A nanobody against a bacterial DNA polymerase beta domain protein, one substitution at a time

An aspartate on a β-strand, with two more aspartates close by, gives this target site its character: a small patch of negative charge bordered by greasy and aromatic side chains. In this enzyme family, such aspartates typically hold the metal ions used in catalysis. The target is a DNA polymerase beta domain protein region from Bacteria, and the binder is a nanobody of 114 residues.

Target sequence: MTPLLKEARSRLEETLLAAFPDLQGVYLFGSAASGAPREDSDVDLGLLLPPGGLPPDPWKLGETGARLEGILGRPVDLVDLRRADTVFRHQVVSTGRLLLVRDPRAAAEFEMLTLSFYQKLNEERREILEEIRRTGRVLHP

Starting design: DVQLQESGGGLVQAGGSLRLSCAASGSLLDFIRVGWWRQAPGKEREFVARINQYGRIYLADSVKGRFTISIDSAENTLALQMNRLKPEDTAVYYCFAFNGIDYWGQGTQVTVSS

In silico complex, binder last:
């Protein structure tokens, strides 16, 4: 997977930019981003698109993923990162790799905000769990 | 946390059909992809079928033309229709979902007698 992505990088970038001219960055996540990806790993790509525009048409995301599959010989799934929830965004930022960067400031801001929102979410969850322990109530898993 | 529960497994004669279902605690349409894998005794788990959130379907070569995968959004269930079953299809079938994390069901036994 990683050697395939290196060889196909310019075709991947050209295809993504043709579909999403304002693309700010691309994150590789999932098993292909792991330290030891399998040769048959799926290619999961998180697209960083400008925050002020219309969200991409789901059909366009699916069509572009299918086109990339033709190029890479592996299934490709595309995700609009700014529309994803906080936990998912944090997982992509923390465990994935920034594969392409078109707007380094936008990518840095996205990562900083994602970590900040995730930290706030964890504090709220921690406070809830600590209140449960303090009151003596037991939650069954 | 997502829970997946398979149903519909059983014993069937070769040439017969079965329909597996997978119920999820969250909306199936919110996953990047959902699908089915299987594991025969003494073998590694192998891919069978999946569908991504945009409706693109992938089938293993060994089941193309015989198996169909679909999502029933009204019932929030993933289905695998298995036709023209062969003894080689005997396995535990697992429901699978991916949303940055892999989720697996407990499995349902399918046994195809000759």
């Amino acid at each position: 997977m990683t050697p395939l992505l290196k060889e196909a990088r310019s075709r991947l970038e050209e295809t993504l930019l043709a579909a999403f001219p304002d693309l700010q960055g691309v994150y590789l996540f999932g098993s292909a981003a792991s330290g030891a990806p399998r040769e048959d790993s799926d290619v999961d790509l998180g697209l960083l698109l400008p925050p002020g525009g219309l969200p991409p048409d789901p059909w366009k995301l699916g069509e572009t993923g299918a086109r990339l599959e033709g190029i890479l010989g592996r299934p490709v799934d595309l995700v609009d990162l700014r529309r994803a929830d906080t936990v998912f965004r944090h997982q992509v930022v923390s465990t994935g790799r920034l594969l392409l960067v078109r707007d380094p400031r936008a990518a840095a801001e996205f990562e900083m905000l994602t970590l900040s929102f995730y930290q706030k979410l964890n504090e709220e969850r921690r406070e809830i769990l600590e209140e449960i322990r303090r009151t003596g109530r037991v939650l069954h898993p | 946390d997502v829970q997946l529960q398979e149903s519909g497994g059983g014993l069937v004669q070769a040439g017969g059909s079965l329909r597996l279902s997978c119920a999820a605690s969250g909306s199936l349409l919110d996953f990047i992809r959902v699908g089915w894998w299987r594991q025969a005794p003494g073998k590694e788990r192998e891919f069978v079928a999946r569908i991504n959130q945009y409706g693109r379907i992938y089938l293993a070569d060994s089941v193309k033309g015989r198996f169909t995968i679909s999502i029933d959004s009204a019932e929030n269930t993933l289905a695998l229709q298995m036709n023209r079953l062969k003894p080689e299809d005997t396995a535990v079938y697992y429901c699978f979902a991916f949303n940055g994390i892999d989720y697996w069901g407990q499995g349902t036994q399918v046994t195809v007698s000759s």

Residues are numbered sequentially along each chain as shown, not by an antibody scheme. Structures and outcomes alike are computed, judged from how good each modelled interface looks, and nothing here has been measured at the bench.

On the target, the strand aspartate is D77, and its companions are D42 and D44. F29 and F88 offer aromatic surface nearby. Further along lie P58, L61 and G62, then A66 and E69 on a helix. In the starting model, the nanobody's CDR1 residue R33 forms salt bridges with all three aspartates, while I32 beside it packs against F29, D77, V79 and F88. From CDR2, R50 pairs with D42, N52 hydrogen-bonds to D77, Y54 covers P58, L61 and G62, and R56 pairs with E69. From CDR3, F98 lies against F29 and D44.

Each design below is made from the working design, meaning the best one so far, and is compared with it.

1. What happens when two CDR2 residues and one CDR3 residue change together, as Q53M + Y58R + I101L? The triple design outperforms the starting design in silico and becomes the working design. At position 58, tyrosine's hydrogen bond to target E69 gives way to a salt bridge from arginine, and contact with P75 is kept. M53 stays at the fringe near L78 and V79, as Q53 did, and L101 rests on Q91 just as I101 did. The clearest change is the new charge pairing with acidic E69, which may account for some of the gain, though three substitutions arrived at once.

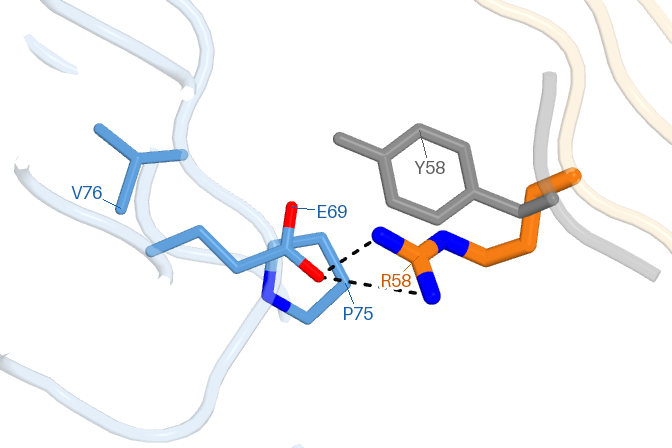
Close-up of Y58R, with the old side chain in gray, the new one in orange and target residues E69, P75 and V76 in blue. Only one of the repeated predictions is pictured each time, with dashes for its possible hydrogen bonds; the text follows the consensus of the predictions, so the two can differ.

2. How does the working design respond to N52E + Y54I in CDR2 together with L101I in CDR3? It underperforms by a wide margin in silico, so the working design stands. Before the change, N52 hydrogen-bonds to target D77, Y54 covers P58, L61 and G62 while its side chain hydrogen-bonds to the backbone of L78, and L101 touches Q91. Afterwards the model gives no trustworthy placement, so no new contacts can be read. Glutamate brings negative charge towards an aspartate, and isoleucine lacks tyrosine's ring and hydroxyl; either could plausibly hurt, but this design cannot separate them.

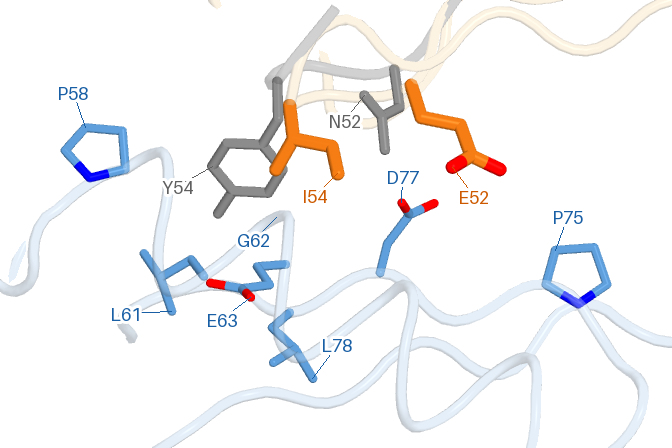
Close-up of Y54I and N52E, laid onto the earlier design's pose, with target residues including P58, L61, G62, D77 and L78.

3. Can CDR1 take I32L + R33P while CDR3 takes G100T? In silico this design falls far short of the working design, which is kept. The old R33 forms salt bridges with target D42, D44 and D77, I32 packs among F29, D77, V79 and F88, and G100 only grazes F29, F88 and Q91. The altered nanobody has no dependable docked position. Proline carries no charge to answer three aspartates, which is a likely contributor, though the other two substitutions share the result.

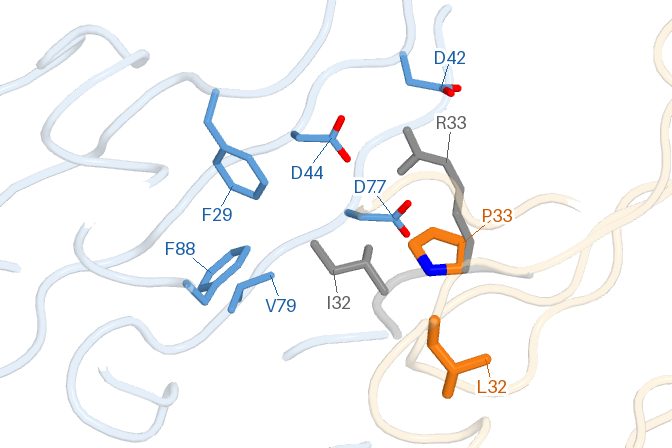
Close-up of I32L and R33P, laid onto the earlier design's pose, with target residues including F29, D42, D44, D77 and F88.

4. What if position 58 in CDR2 goes back to tyrosine, as R58Y alone? The design underperforms the working design in silico, by a plain rather than a drastic margin, and is not carried forward. The salt bridge to target E69 becomes a hydrogen bond, while packing against P75 remains. Since this is the only substitution, it suggests that arginine's charge suits the spot beside E69 better, and that Y58R did contribute to the earlier gain.

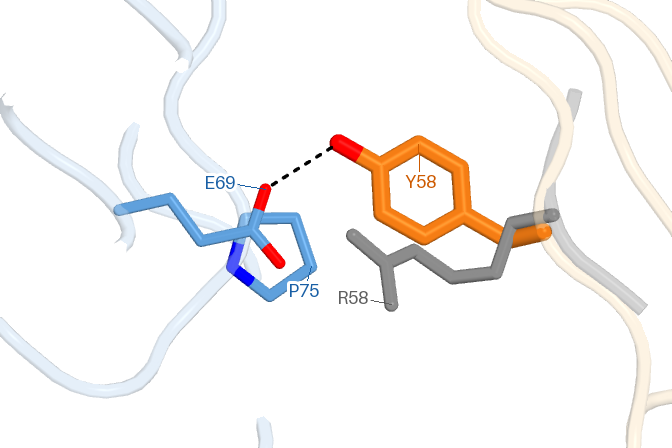
Close-up of R58Y, with target residues E69 and P75.

5. Does it matter which basic residue sits at position 50 in CDR2, as tested by R50K? Hardly: the design performs on a par with the working design in silico, and the working design is retained. Lysine keeps the salt bridge to target D42 but loses arginine's contact with P75. The shared positive charge probably matters more here than the exact shape of the side chain.

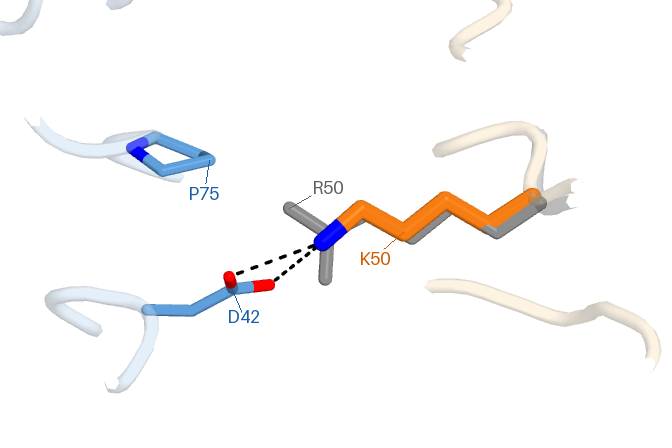
Close-up of R50K, with target residues D42 and P75.

6. What becomes of CDR2 when three of its arginines change at once, as R50K + R56H + R58N? This design underperforms severely in silico, and the working design stays in place. K50 still pairs with target D42 and touches P75. H56, however, gives up the salt bridge to E69 and the packing on A66, and rests on G62 instead. N58 also loses its salt bridge to E69, leaving only slight contact there and at P75. Because R50K alone was neutral, the loss more likely comes from R56H, R58N or the two together, which leave E69 without a charged partner.

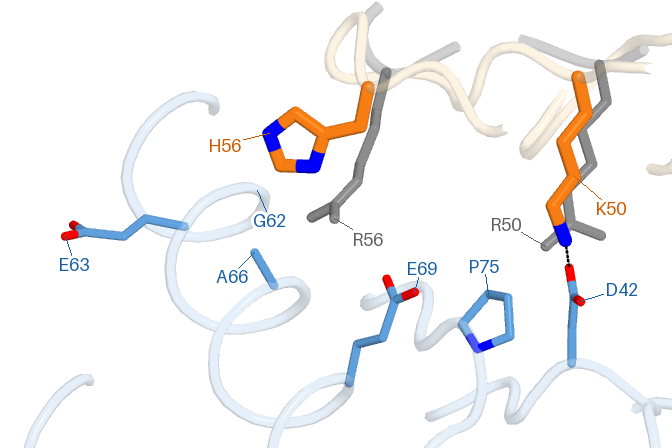
Close-up of R56H and R50K, with target residues including D42, G62, A66, E69 and P75.

7. How does a set spread over all three loops fare: I32Y in CDR1, R50D in CDR2 and N99D in CDR3? It performs far worse than the working design in silico and is dropped. In the working design, I32 sits among target residues F29, D77, V79 and F88, R50 pairs with D42, and N99 lightly touches F88. No reliable pose emerges for the altered nanobody. Two new acids facing an already acidic site would be expected to cause repulsion, although the share owed to each substitution is unknown.

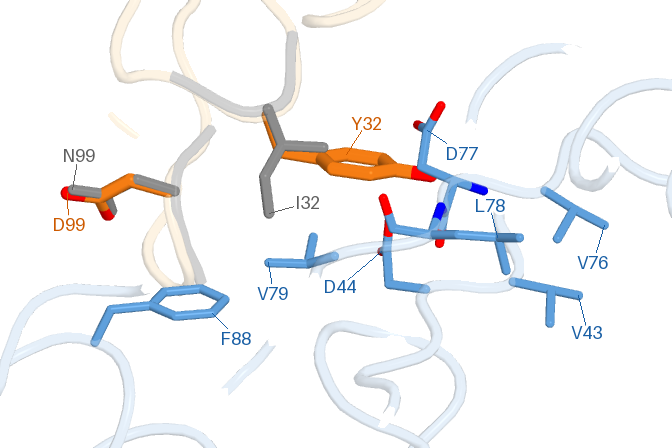
Close-up of I32Y and N99D, laid onto the earlier design's pose, with target residues including D44, D77, V79 and F88.

8. What does I32L do in CDR1 when it is made by itself? It outperforms the working design in silico and takes its place. Leucine stays against target F29 and D77 and adds D44, while isoleucine's contacts with V79 and F88 drop away; in CDR3, N99 now packs on F88. Leucine is as greasy as isoleucine but branches differently, so it may simply fit better, though the contacts do not settle why. The result also makes I32L an unlikely sole culprit in the earlier design that paired it with R33P and G100T.

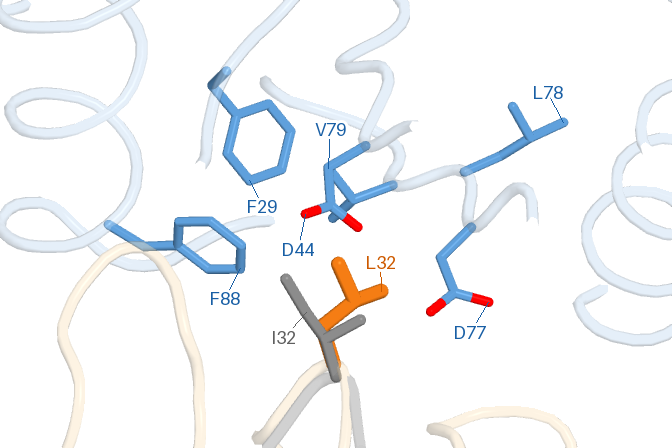
Close-up of I32L, with target residues including F29, D44, D77, V79 and F88.

9. Could a larger aromatic ring serve at position 54 in CDR2, as Y54W? The design underperforms heavily in silico, and the working design remains. Tyrosine here packs on target P58, L61, G62 and L78, and its side chain hydrogen-bonds to the backbone of L78. With tryptophan, the modelled complex is too uncertain to read. Tryptophan is aromatic but bulkier and has no hydroxyl, so the spot may be sized for tyrosine.

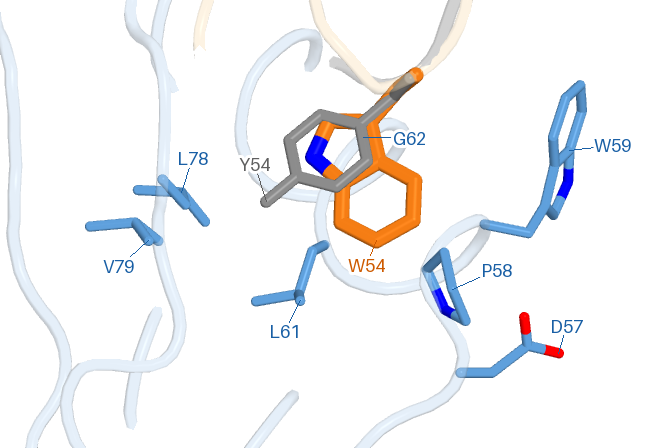
Close-up of Y54W, laid onto the earlier design's pose, with target residues including P58, L61, G62 and L78.

10. If lysine can stand in for arginine at position 50, can histidine, as R50H? Not according to the model: the design falls far below the working design in silico and is set aside. The salt bridge between R50 and target D42 is the contact at stake, and no confident arrangement replaces it. Histidine is usually mostly uncharged at neutral pH, so it may answer the aspartate too weakly, which agrees with lysine holding level.

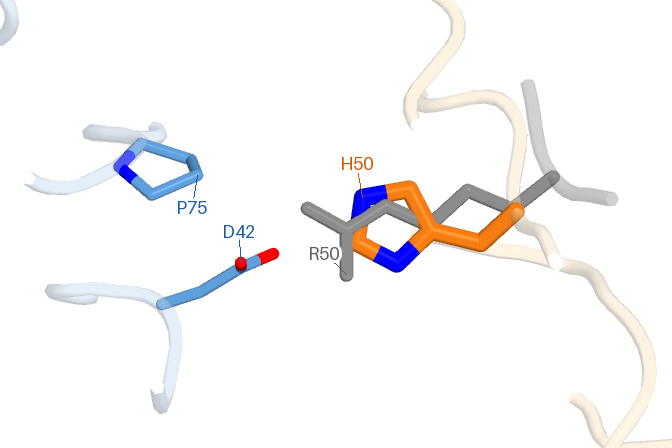
Close-up of R50H, with target residues D42 and P75.

11. What does N52E do in CDR2 on its own? It underperforms by a large margin in silico, leaving the working design unchanged. Asparagine hydrogen-bonds to target D77, and after the substitution the docking can no longer be trusted. A glutamate facing an aspartate puts like charges together, which probably explains the drop. It also shows that this substitution alone can be costly, as it may have been in the earlier combination with Y54I and L101I.

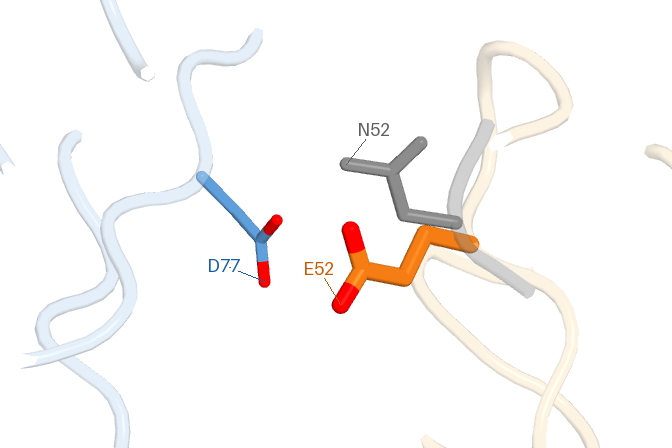
Close-up of N52E, with target residue D77.

12. What happens when L32H in CDR1 is joined by N99Y + G100Q in CDR3? The design does far worse than the working design in silico and goes no further. Before the change, L32 packs on target F29, D44 and D77, N99 packs on F88, and G100 makes only passing contact with F29, F88 and Q91. No firm pose is left to compare. All three new side chains are polar or bulkier than those they replace, so crowding or lost greasy contact is possible, but nothing here isolates one cause.

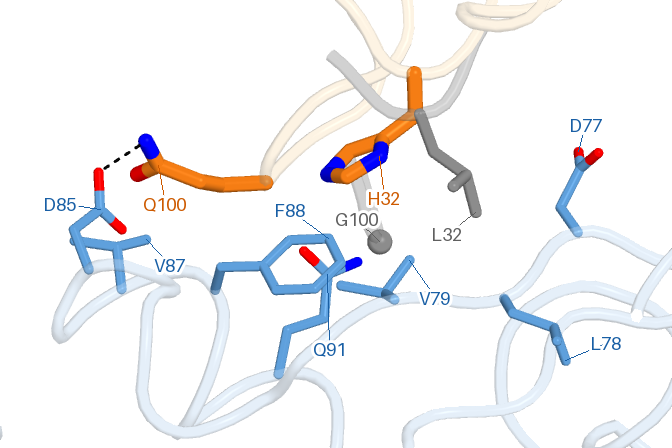
Close-up of L32H and G100Q, with target residues including D77, V79, F88 and Q91.

13. Will a smaller greasy side chain do at position 98 in CDR3, as F98L? It underperforms strongly in silico, and the working design holds. Phenylalanine packs on target F29, and with leucine the model loses its confident placement. Leucine keeps the greasy character but not the aromatic ring, so the pairing of two aromatic residues is probably worth preserving.

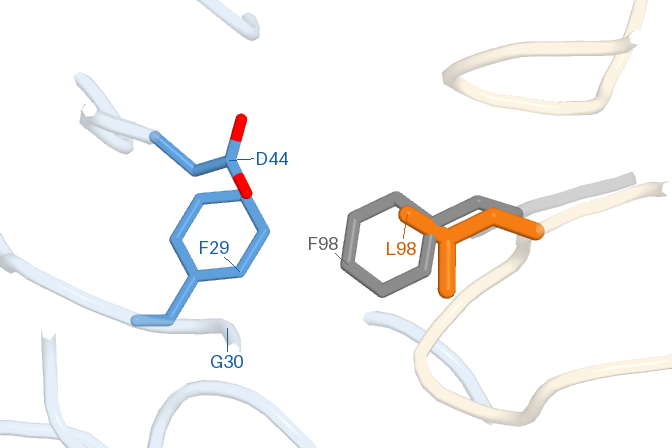
Close-up of F98L, with target residues F29, G30 and D44.

14. And if position 54 in CDR2 becomes a small acid, as Y54D? The result is again far below the working design in silico, so the substitution is discarded. Tyrosine's packing on target P58, L61, G62 and L78, and its hydrogen bond to the L78 backbone, have no readable replacement. Aspartate has no ring to cover this largely greasy surface, which likely explains the loss.

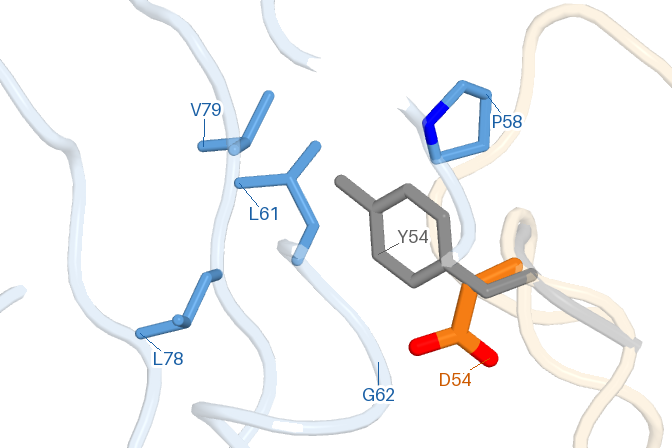
Close-up of Y54D, with target residues P58, L61, G62, L78 and V79.

15. How does the nanobody cope with L32V in CDR1, R56Q in CDR2 and F98D in CDR3 together? Poorly: the design trails the working design by a wide margin in silico and is not kept. At stake are L32's packing on target F29, D44 and D77, R56's salt bridge with E69 and contact with A66, and F98's packing on F29. None can be traced in the new model, which has no reliable pose. Swapping an aromatic residue for an acid near aspartates looks the harshest of the three, but their effects cannot be separated.

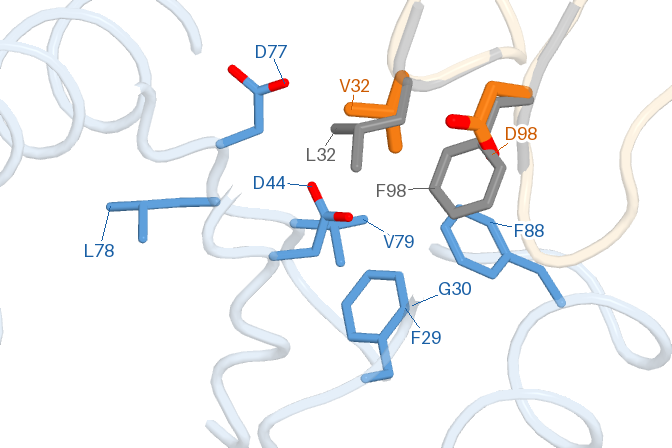
Close-up of L32V and F98D, laid onto the earlier design's pose, with target residues including F29, D44, D77 and F88.

16. Can a residue with no steady contact matter, as tested by D30G in CDR1? Here it does: the design outperforms the working design in silico and replaces it. D30 has no lasting contact with the target, and G30 only skims F88, so the contacts do not explain the gain. One possibility is that removing a negative charge eases long-range repulsion from the acidic site.

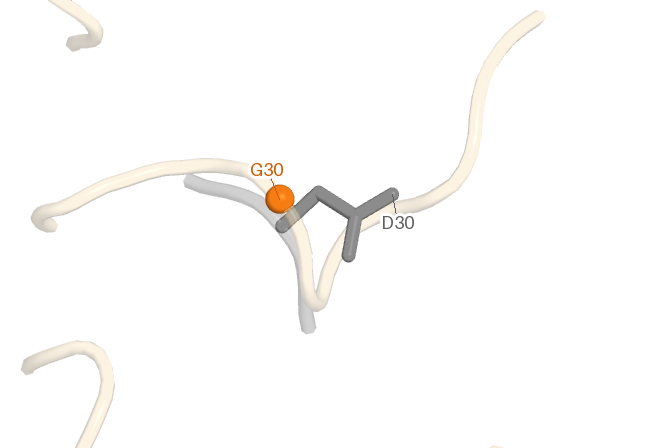
Close-up of D30G, with no target residue close enough to be drawn.

17. What about another position away from the target, I57T in CDR2? The design is level with the working design in silico, and the working design is kept. Neither isoleucine nor threonine makes a steady contact with the target, so a neutral result is unsurprising.

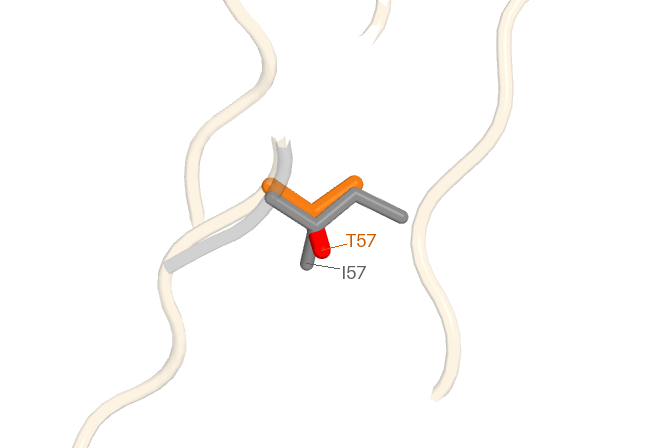
Close-up of I57T, with no target residue close enough to be drawn.

The overall best is therefore the design reached with D30G. It carries five substitutions relative to the start, D30G + I32L + Q53M + Y58R + I101L, and outperforms the starting design by a large margin in silico. Confidence in its modelled interface is moderate.

Final design: DVQLQESGGGLVQAGGSLRLSCAASGSLLGFLRVGWWRQAPGKEREFVARINMYGRIRLADSVKGRFTISIDSAENTLALQMNRLKPEDTAVYYCFAFNGLDYWGQGTQVTVSS

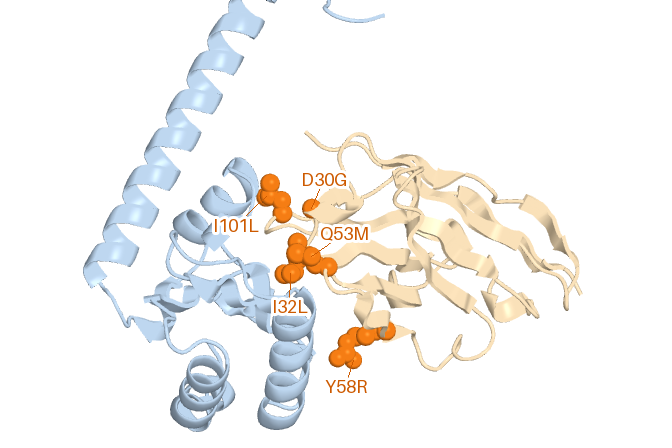
The whole final complex, with the target in pale blue, the binder in pale orange and the side chains that differ from the start as orange spheres.

What does this target want from a binder? Above all, the predictions favor positive charge facing its acids. At binder position 50, arginine or lysine serves equally well opposite target D42, while histidine does not. At position 58, arginine beside E69 is preferred to tyrosine. R33, which meets D42, D44 and D77, and R56, which meets E69, look worth keeping, though they were only changed alongside other residues.

The predictions also favor closely matched shapes. Position 54 calls for tyrosine over P58, L61, G62 and L78; neither tryptophan nor aspartate replaces it. Position 98 calls for phenylalanine against F29, since leucine falls well short. Position 32 favors a greasy side chain, with leucine ahead of isoleucine; tyrosine, histidine and valine appeared there only in losing combinations, so their own effects remain open.

Asparagine at position 52 suits D77, and glutamate there is best avoided. More broadly, adding acids near the three aspartates looks risky, and removing one at position 30 is predicted to help even without a clear contact. The separate value of Q53M and I101L is unknown, and position 57 appears tolerant of the one change tried.